Side-chain replacements in a minibinder designed against FabZ

The target is bacterial 3-hydroxyacyl-[acyl-carrier-protein] dehydratase FabZ.

Target sequence: MILDILEIKKRLKHRFPFLLIDRVIELEEGVSCTALKNVSINEPFFQGHFPEKPIMPGVLIVEALAQTAGIAGYSLHANADKDLSFFAGFDNVKFKTPVVPGDQLILKSKFIAKKRNIWFMEGEAFVDDKLVARADFKLATVPAPE

Starting binder sequence: MSRLEREIKIAKLIIKVAKEAEADIKIDAEAFKEAALEMLDFLIANAPEIKKNGASGLGHMMSLLLYVPGDPELDKKADEFLEKLEKLAKS

Computed backbone of the complex, before any changes:
Amino acid sequence: MILDILEIKKRLKHRFPFLLIDRVIELEEGVSCTALKNVSINEPFFQGHFPEKPIMPGVLIVEALAQTAGIAGYSLHANADKDLSFFAGFDNVKFKTPVVPGDQLILKSKFIAKKRNIWFMEGEAFVDDKLVARADFKLATVPAPE
Amino acid sequence: MSRLEREIKIAKLIIKVAKEAEADIKIDAEAFKEAALEMLDFLIANAPEIKKNGASGLGHMMSLLLYVPGDPELDKKADEFLEKLEKLAKS
């Protein structure tokens, strides 16, 4: 374990119910991050998605990949604690296998490039070493308003 | 201004900026929309709990959920959620 949840909270501003990653297990600063999320039956989003067939929403898997990418890029971002970030683009998004309670998501995200305030990232999510989702995505960073 | 009020203001700003930007949509917009609607329903149902935590990360999440530009169903649910949070923020 490279970062526990307390160290993750120092790098990411996300809190309940938006913070999704539990541990960082591999980290190469400015290059890549491997994180994990334990998917449990008590996750808030299973209350309505779906009572008879709990499936983690695909959008939350993409969000978890973005949070993992945020850890990977943290050291490259001088104003990380002061800037806002948001999604500015997606490419090649695939959801291959439903993610269900009892699964452990292994989230592997890479920093690809930065052009001005746009961060280009790639992410892959695995359960039991099998690819379940992947996305290429862009995150934009801007100064927070006063 | 409370932390919740600040996060709501930031979320609205992020939504506006994201909608004004040229979106590069290369996914199945209908499948993505379905997932976004499900998440918005969750957010609406759990707004009191989100209020308790100060909604940190809200703007980032909203930029994800509203990435399909100009979709009136997504916009309506996002407005419903933000209005619910605004009512909860009034003391």

All structures here are predictions, and the binding outcomes come from scoring their interfaces, not from measurement.

The first mutant changes binder Ile27 to Asp, and predicted affinity stays about level with that of the starting design. Ile27, in the loop between helices 1 and 2, rests against target Val93, whereas Asp27 finds no steady partner. Binder Glu38 also loses its hydrogen bond to target His49. Neither contact appears essential, and the starting design remains the incumbent, the best design so far.

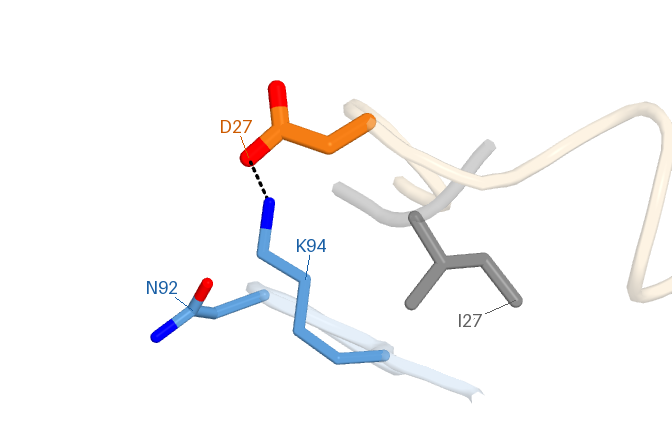
Binder Ile27 to Asp near target Asn92 and Lys94, with the old binder laid onto the new pose, the old side chain gray, the new one orange and target residues blue. Throughout, dashed lines are the polar contacts of just the one model drawn; the text goes by what most predictions agree on, which may be fewer bonds.

With His60 to Leu in helix 3, the binder is predicted to bind more weakly. His60 lies against target His14, Phe86 and Phe87 and hydrogen bonds to target Glu63 and the Ser85 backbone. A leucine side chain cannot make these bonds, a plausible cause, although the mutant cannot be placed reliably enough to tell. His60 stays.

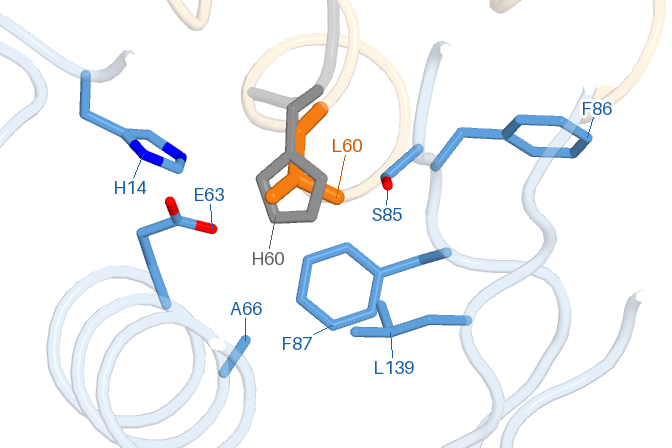
Binder His60 to Leu amid target His14, Glu63, Ser85, Phe86 and Phe87.

The next mutant combines binder Leu13 to Val, Ala23 to Ser, Ala35 to Ser and Asn46 to Met, and predicted affinity increases. In helix 2, Ser35 keeps the alanine's contact with target Val59 and adds hydrogen bonds to the backbone of target Gly58 and Val59. Met46 lies against target Phe16 and Pro44, where Asn46 only grazes target Gln47. Ser23 brings the loop into light contact with target Ala88 to Phe90, while Val13 in helix 1 gives up target Pro145. The gain cannot be assigned to one replacement, and all four enter the incumbent.

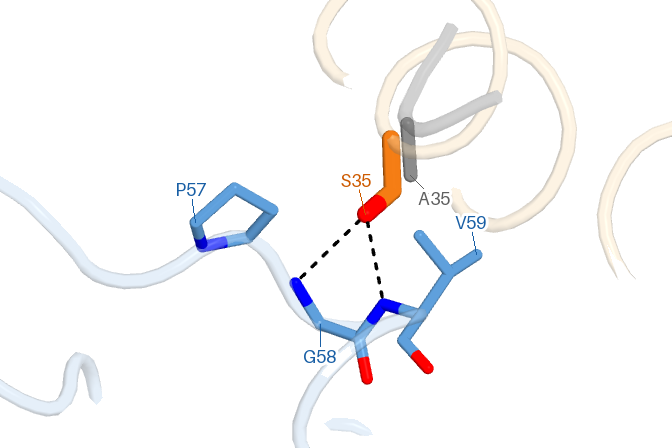
Binder Ala35 to Ser beside target Pro57, Gly58 and Val59.

Binder Tyr67 to Gln, in helix 3, is superior by the score. The tyrosine leans on target Gly89 and Phe90; the glutamine still meets Phe90 and hydrogen bonds to the backbone of target Phe87. A flexible amide probably suits the exposed backbone of this strand. Binder His60 also gains a hydrogen bond to target His14, and Gln67 is carried forward.

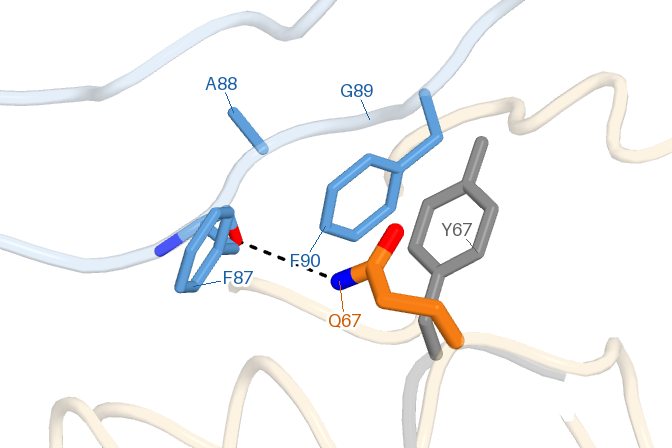
Binder Tyr67 to Gln along target Phe87, Ala88, Gly89 and Phe90.

Changing binder Asp28 to Tyr decreases predicted affinity. Neither residue touches the target steadily from this loop position, and the only loss is a distant one, between binder Met46 and target Pro17. The contacts do not readily explain the result, and the incumbent stands.

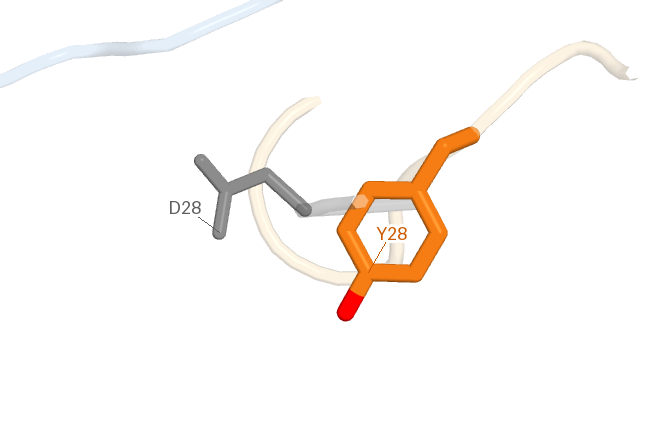
Binder Asp28 to Tyr, with the old binder laid onto the new pose and no target residue near enough to draw.

The mutant with binder Phe32 to Pro is inferior by the score and is set aside. Phe32, in helix 2, covers target Val59 and Phe90; proline keeps Phe90 and reaches target Phe95 but leaves Val59. Loss of the large ring and proline's tendency to distort helices may both contribute.

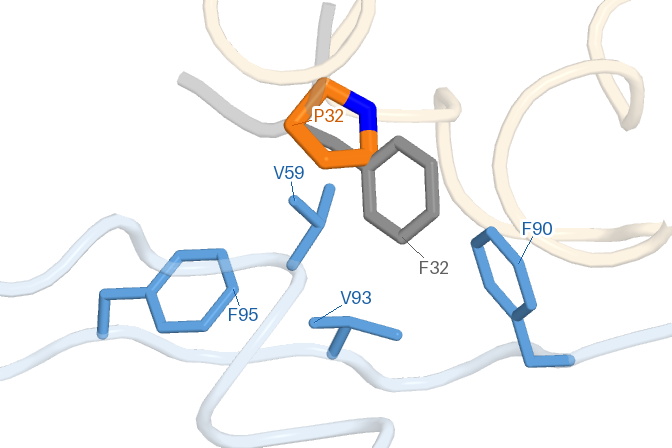
Binder Phe32 to Pro among target Val59, Phe90, Val93 and Phe95.

Binder Gly57 to His, in the loop before helix 3, leaves predicted affinity essentially unchanged. Glycine only skims target His14 and Phe18, while histidine settles against target Lys13 and His14. However, neighbouring binder Ser56 loses its packing and backbone hydrogen bond with target Arg15. These changes may cancel, and Gly57 is retained.

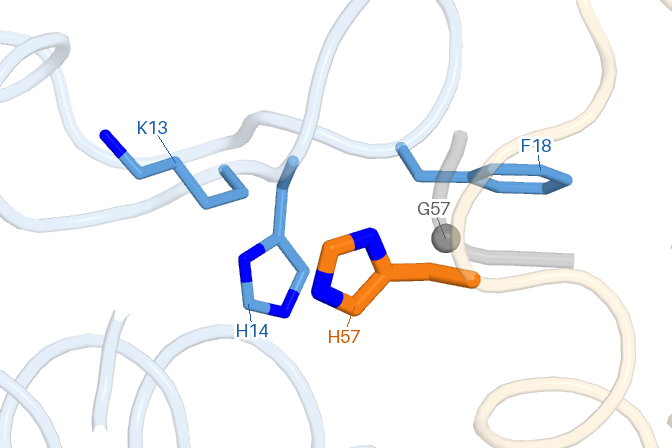
Binder Gly57 to His near target Lys13, His14 and Phe18.

With Ile14 to Gly in helix 1, the binder is predicted to bind far more tightly. Ile14 presses on target Leu84 and Phe86, whereas glycine hardly reaches Phe86. Its neighbours gain, however: binder Ile10 and Val13 now meet target Phe86, and binder Val17 meets target Ala88. Removing the branched side chain seems to let the helix sit closer to the target strand. This mutant becomes the incumbent.

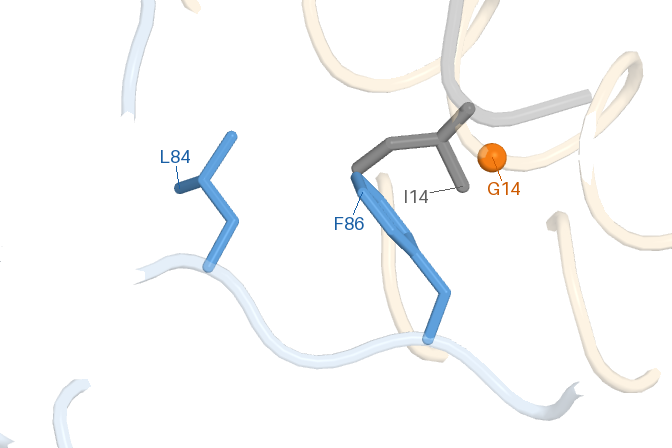
Binder Ile14 to Gly opposite target Leu84 and Phe86.

Reverting binder Val13 to Leu makes little difference to the score. Both residues contact target Phe86, which apparently accepts either aliphatic side chain. The incumbent keeps Val13.

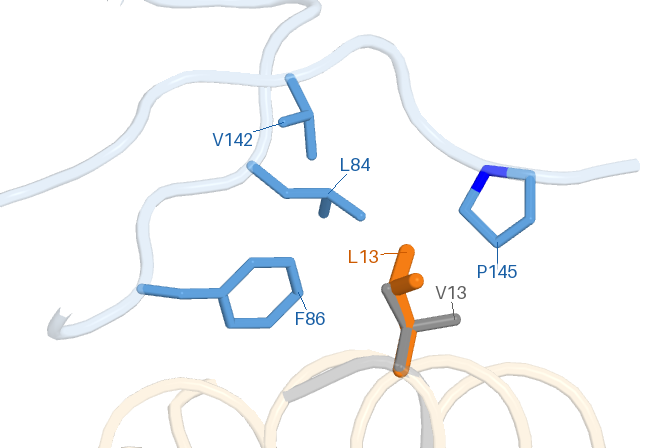
Binder Val13 to Leu with target Leu84, Phe86, Val142 and Pro145.

Binder Leu43 to Pro, within helix 2, sharply decreases predicted affinity. Leucine sits against target Phe18, while proline meets target Gln47 instead. Farther along the helix, binder Ile50 loses target Pro17 and Phe18, and binder Asn53 loses target Phe16. Proline probably bends the helix away from this hydrophobic loop, and Leu43 stays.

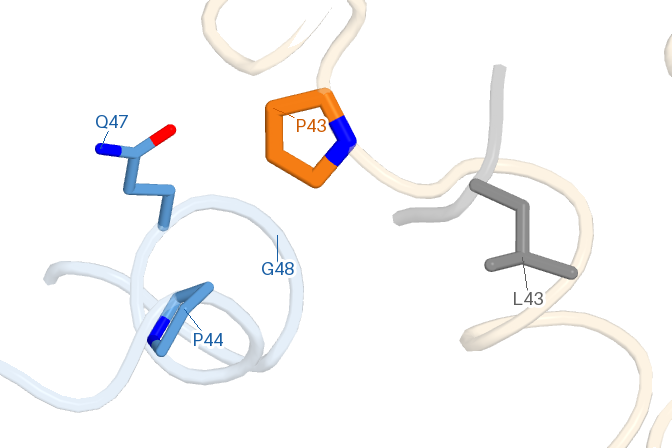
Binder Leu43 to Pro near target Pro44, Gln47 and Gly48, with the old binder laid onto the new pose.

Binder Asp28 to Leu is far inferior by the score. In the present incumbent, Asp28 lies against target Lys94 and hydrogen bonds to the backbone of target Phe95. Leucine exchanges both for contact with target Val93, and binder Phe32 loses Phe95 as well. Hydrophobic contact seems a poor substitute for the polar attachment, and the mutant is dropped.

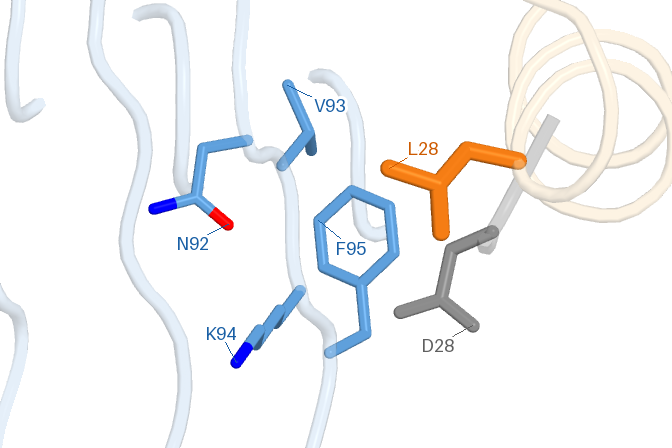
Binder Asp28 to Leu alongside target Asn92, Val93, Lys94 and Phe95.

A smaller replacement, binder Asp28 to Ala, gives a mutant predicted to bind much more weakly. Alanine likewise touches target Val93 and loses Lys94 and the bond to Phe95. Excess bulk is therefore unlikely to be the common cause, and the incumbent is unchanged.

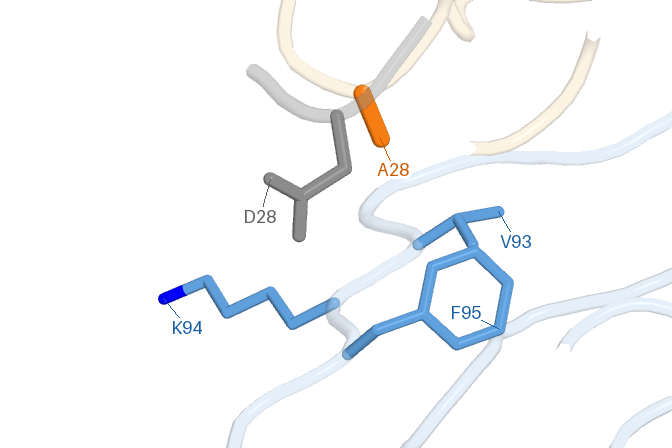
Binder Asp28 to Ala beside target Val93, Lys94 and Phe95.

For binder Asp28 to Met, predicted affinity decreases greatly. Methionine spans target Val93, Lys94 and Phe95 but makes no hydrogen bond. Asp28 is retained, and its replacements together suggest a need for the short carboxylate, which can accept a backbone hydrogen bond and may also shape the binder's own loop.

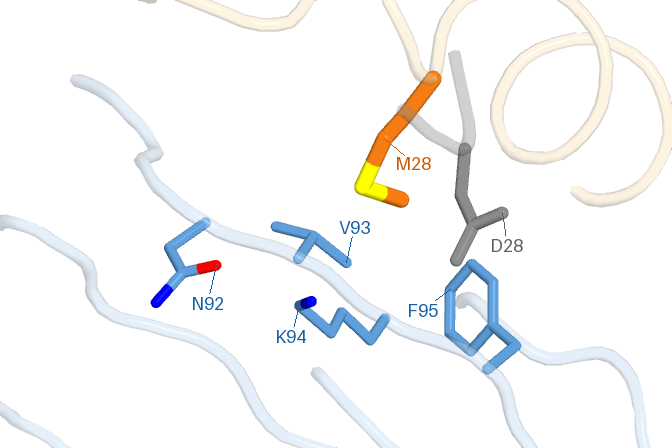
Binder Asp28 to Met with target Asn92, Val93, Lys94 and Phe95.

Binder Ile27 to Asp, now made in the present incumbent, is superior by the score. Here Ile27 merely brushes target Lys94, whereas aspartate forms a salt bridge with it. Binder Ile25 also gains a backbone hydrogen bond with target Val93, and the backbone of binder Glu22 bonds to target Lys138. The same replacement is neutral in the starting design, so the intervening changes have probably positioned the loop to use the charge. Asp27 joins the incumbent.

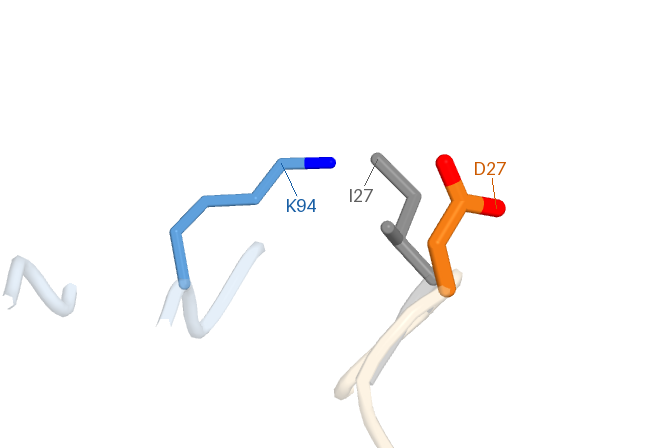
Binder Ile27 to Asp with target Lys94.

A mutant combining binder Ile10 to Tyr, Glu22 to Leu, Phe42 to Tyr and Ser63 to Val is predicted to bind more weakly. Tyr10 keeps target Leu84 and Pro145 but loses Phe86, and Leu22 loses the bond to target Lys138. In helix 3, Val63 preserves packing against target Phe86 and Phe87 but lacks the serine's hydrogen bond to the Phe87 backbone. Tyr42, in helix 2, meets target Pro44 and Phe45 as phenylalanine does. Any of the losses could matter, and none of these replacements is kept.

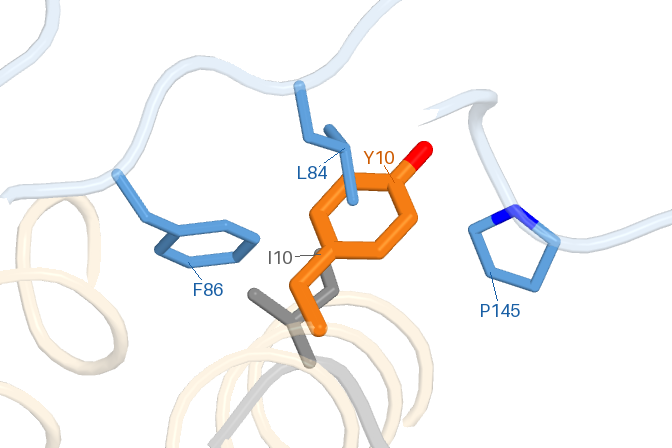
Binder Ile10 to Tyr near target Leu84, Phe86 and Pro145.

Binder Ser56 to Glu scores about the same as the incumbent and is not adopted. Both loop residues lie against target Arg15 and bond to it backbone to backbone, which may explain why the side chain matters little.

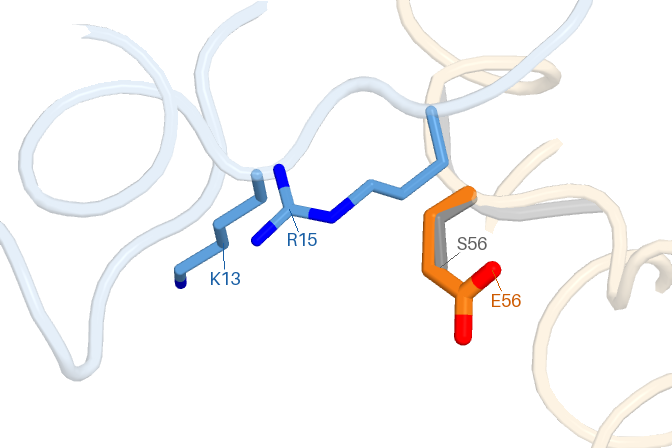
Binder Ser56 to Glu beside target Lys13 and Arg15.

Shortening binder Glu22 to Asp has no clear effect on predicted affinity. The backbone bond to target Lys138 gives way to glancing contacts with target Ala88, Phe90 and Lys138, so that bond appears dispensable. Glu22 remains.

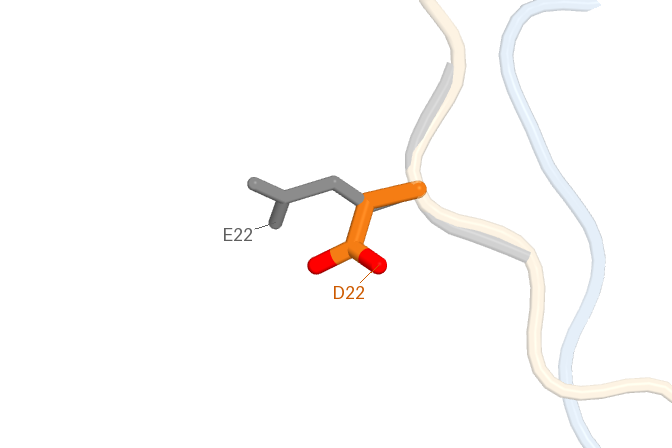
Binder Glu22 to Asp, with no target residue close enough to draw.

After the reversion of binder Met46 to Asn, predicted affinity holds steady. Methionine contacts target Phe16 and Pro17, while asparagine has no lasting partner. This packing seems to add little in the present design, although the incumbent keeps Met46.

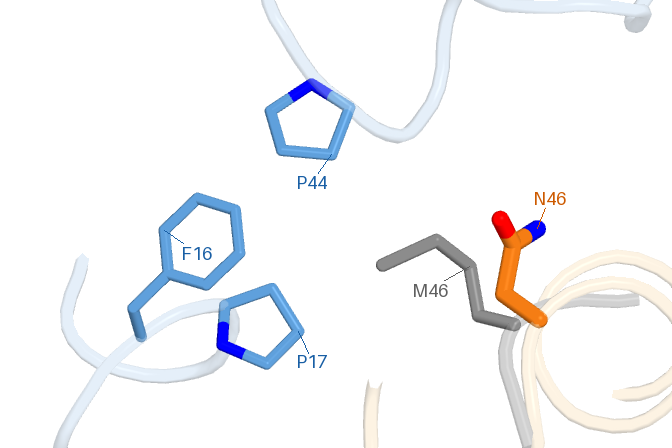
Binder Met46 to Asn near target Phe16, Pro17 and Pro44.

Together, binder Glu22 to Trp, Ser23 to Phe, Glu38 to Ile and Leu58 to Ile are far inferior by the score. Phe23 loses the serine's hydrogen bond and close packing with target Phe90, although Trp22 trades its bond to target Lys138 for one to the Phe90 backbone. Ile38 keeps target Phe50 and adds His49, and Ile58 keeps target Phe18. Backbone bonds from binder Ile25 to target Val93 and from binder Ser56 to target Arg15 disappear. The large rings may displace the loop, but no replacement is tested alone, and all are discarded.

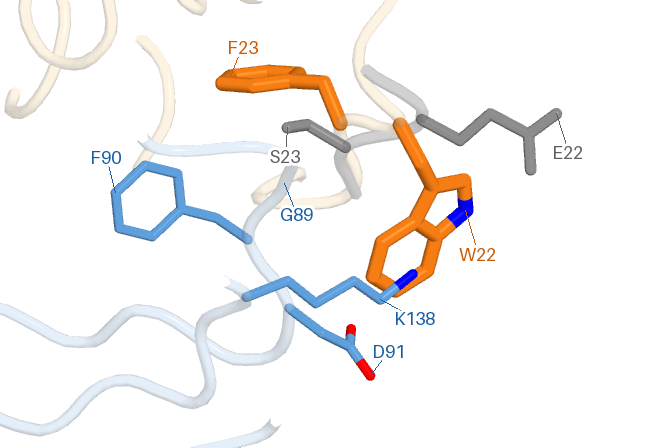
Binder Glu22 to Trp and Ser23 to Phe with target Gly89, Phe90, Asp91 and Lys138.

The best design overall is predicted to bind far more tightly than the start, and its interface is modelled with confidence. It carries Leu13 to Val, Ile14 to Gly, Ala23 to Ser, Ile27 to Asp, Ala35 to Ser, Asn46 to Met and Tyr67 to Gln.

Final binder sequence: MSRLEREIKIAKVGIKVAKEAESDIKDDAEAFKESALEMLDFLIAMAPEIKKNGASGLGHMMSLLLQVPGDPELDKKADEFLEKLEKLAKS

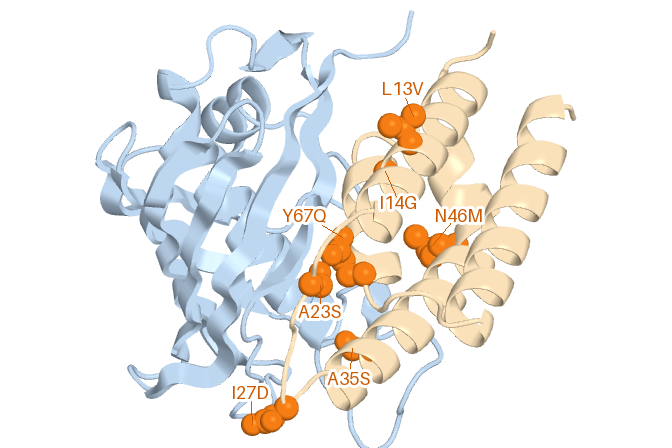
The whole final complex, with the target pale blue, the binder pale orange and side chains that differ from the start as orange spheres.

The predictions favor a binder that follows the target closely from Leu84 to Phe95. On helix 1, this means aliphatic side chains at binder positions 10, 13 and 17 around target Phe86, with glycine preferred to isoleucine at 14. The following loop pairs with the target backbone and benefits from aspartate at 27, for target Lys94, and at 28, for the backbone of target Phe95. Helix 3 does best with hydrogen-bonding side chains: His60 for target His14 and Glu63, and Gln67 and possibly Ser63 for the strand backbone.

Hydrophobic packing carries much of the remaining modelled interface. Binder Phe32, Met39 and Leu64 surround target Val59, with Ser35 bonding to its backbone, while binder Leu43, Ile50, Leu58 and Met61 gather on target Phe18. Binder positions 13, 46, 56 and 57 tolerate the alternatives tried, and 22 accepts either acid. The predictions disfavor proline in helix 2, hydrophobic replacements for Asp28 or His60 and, less certainly, large aromatic side chains at 22 and 23.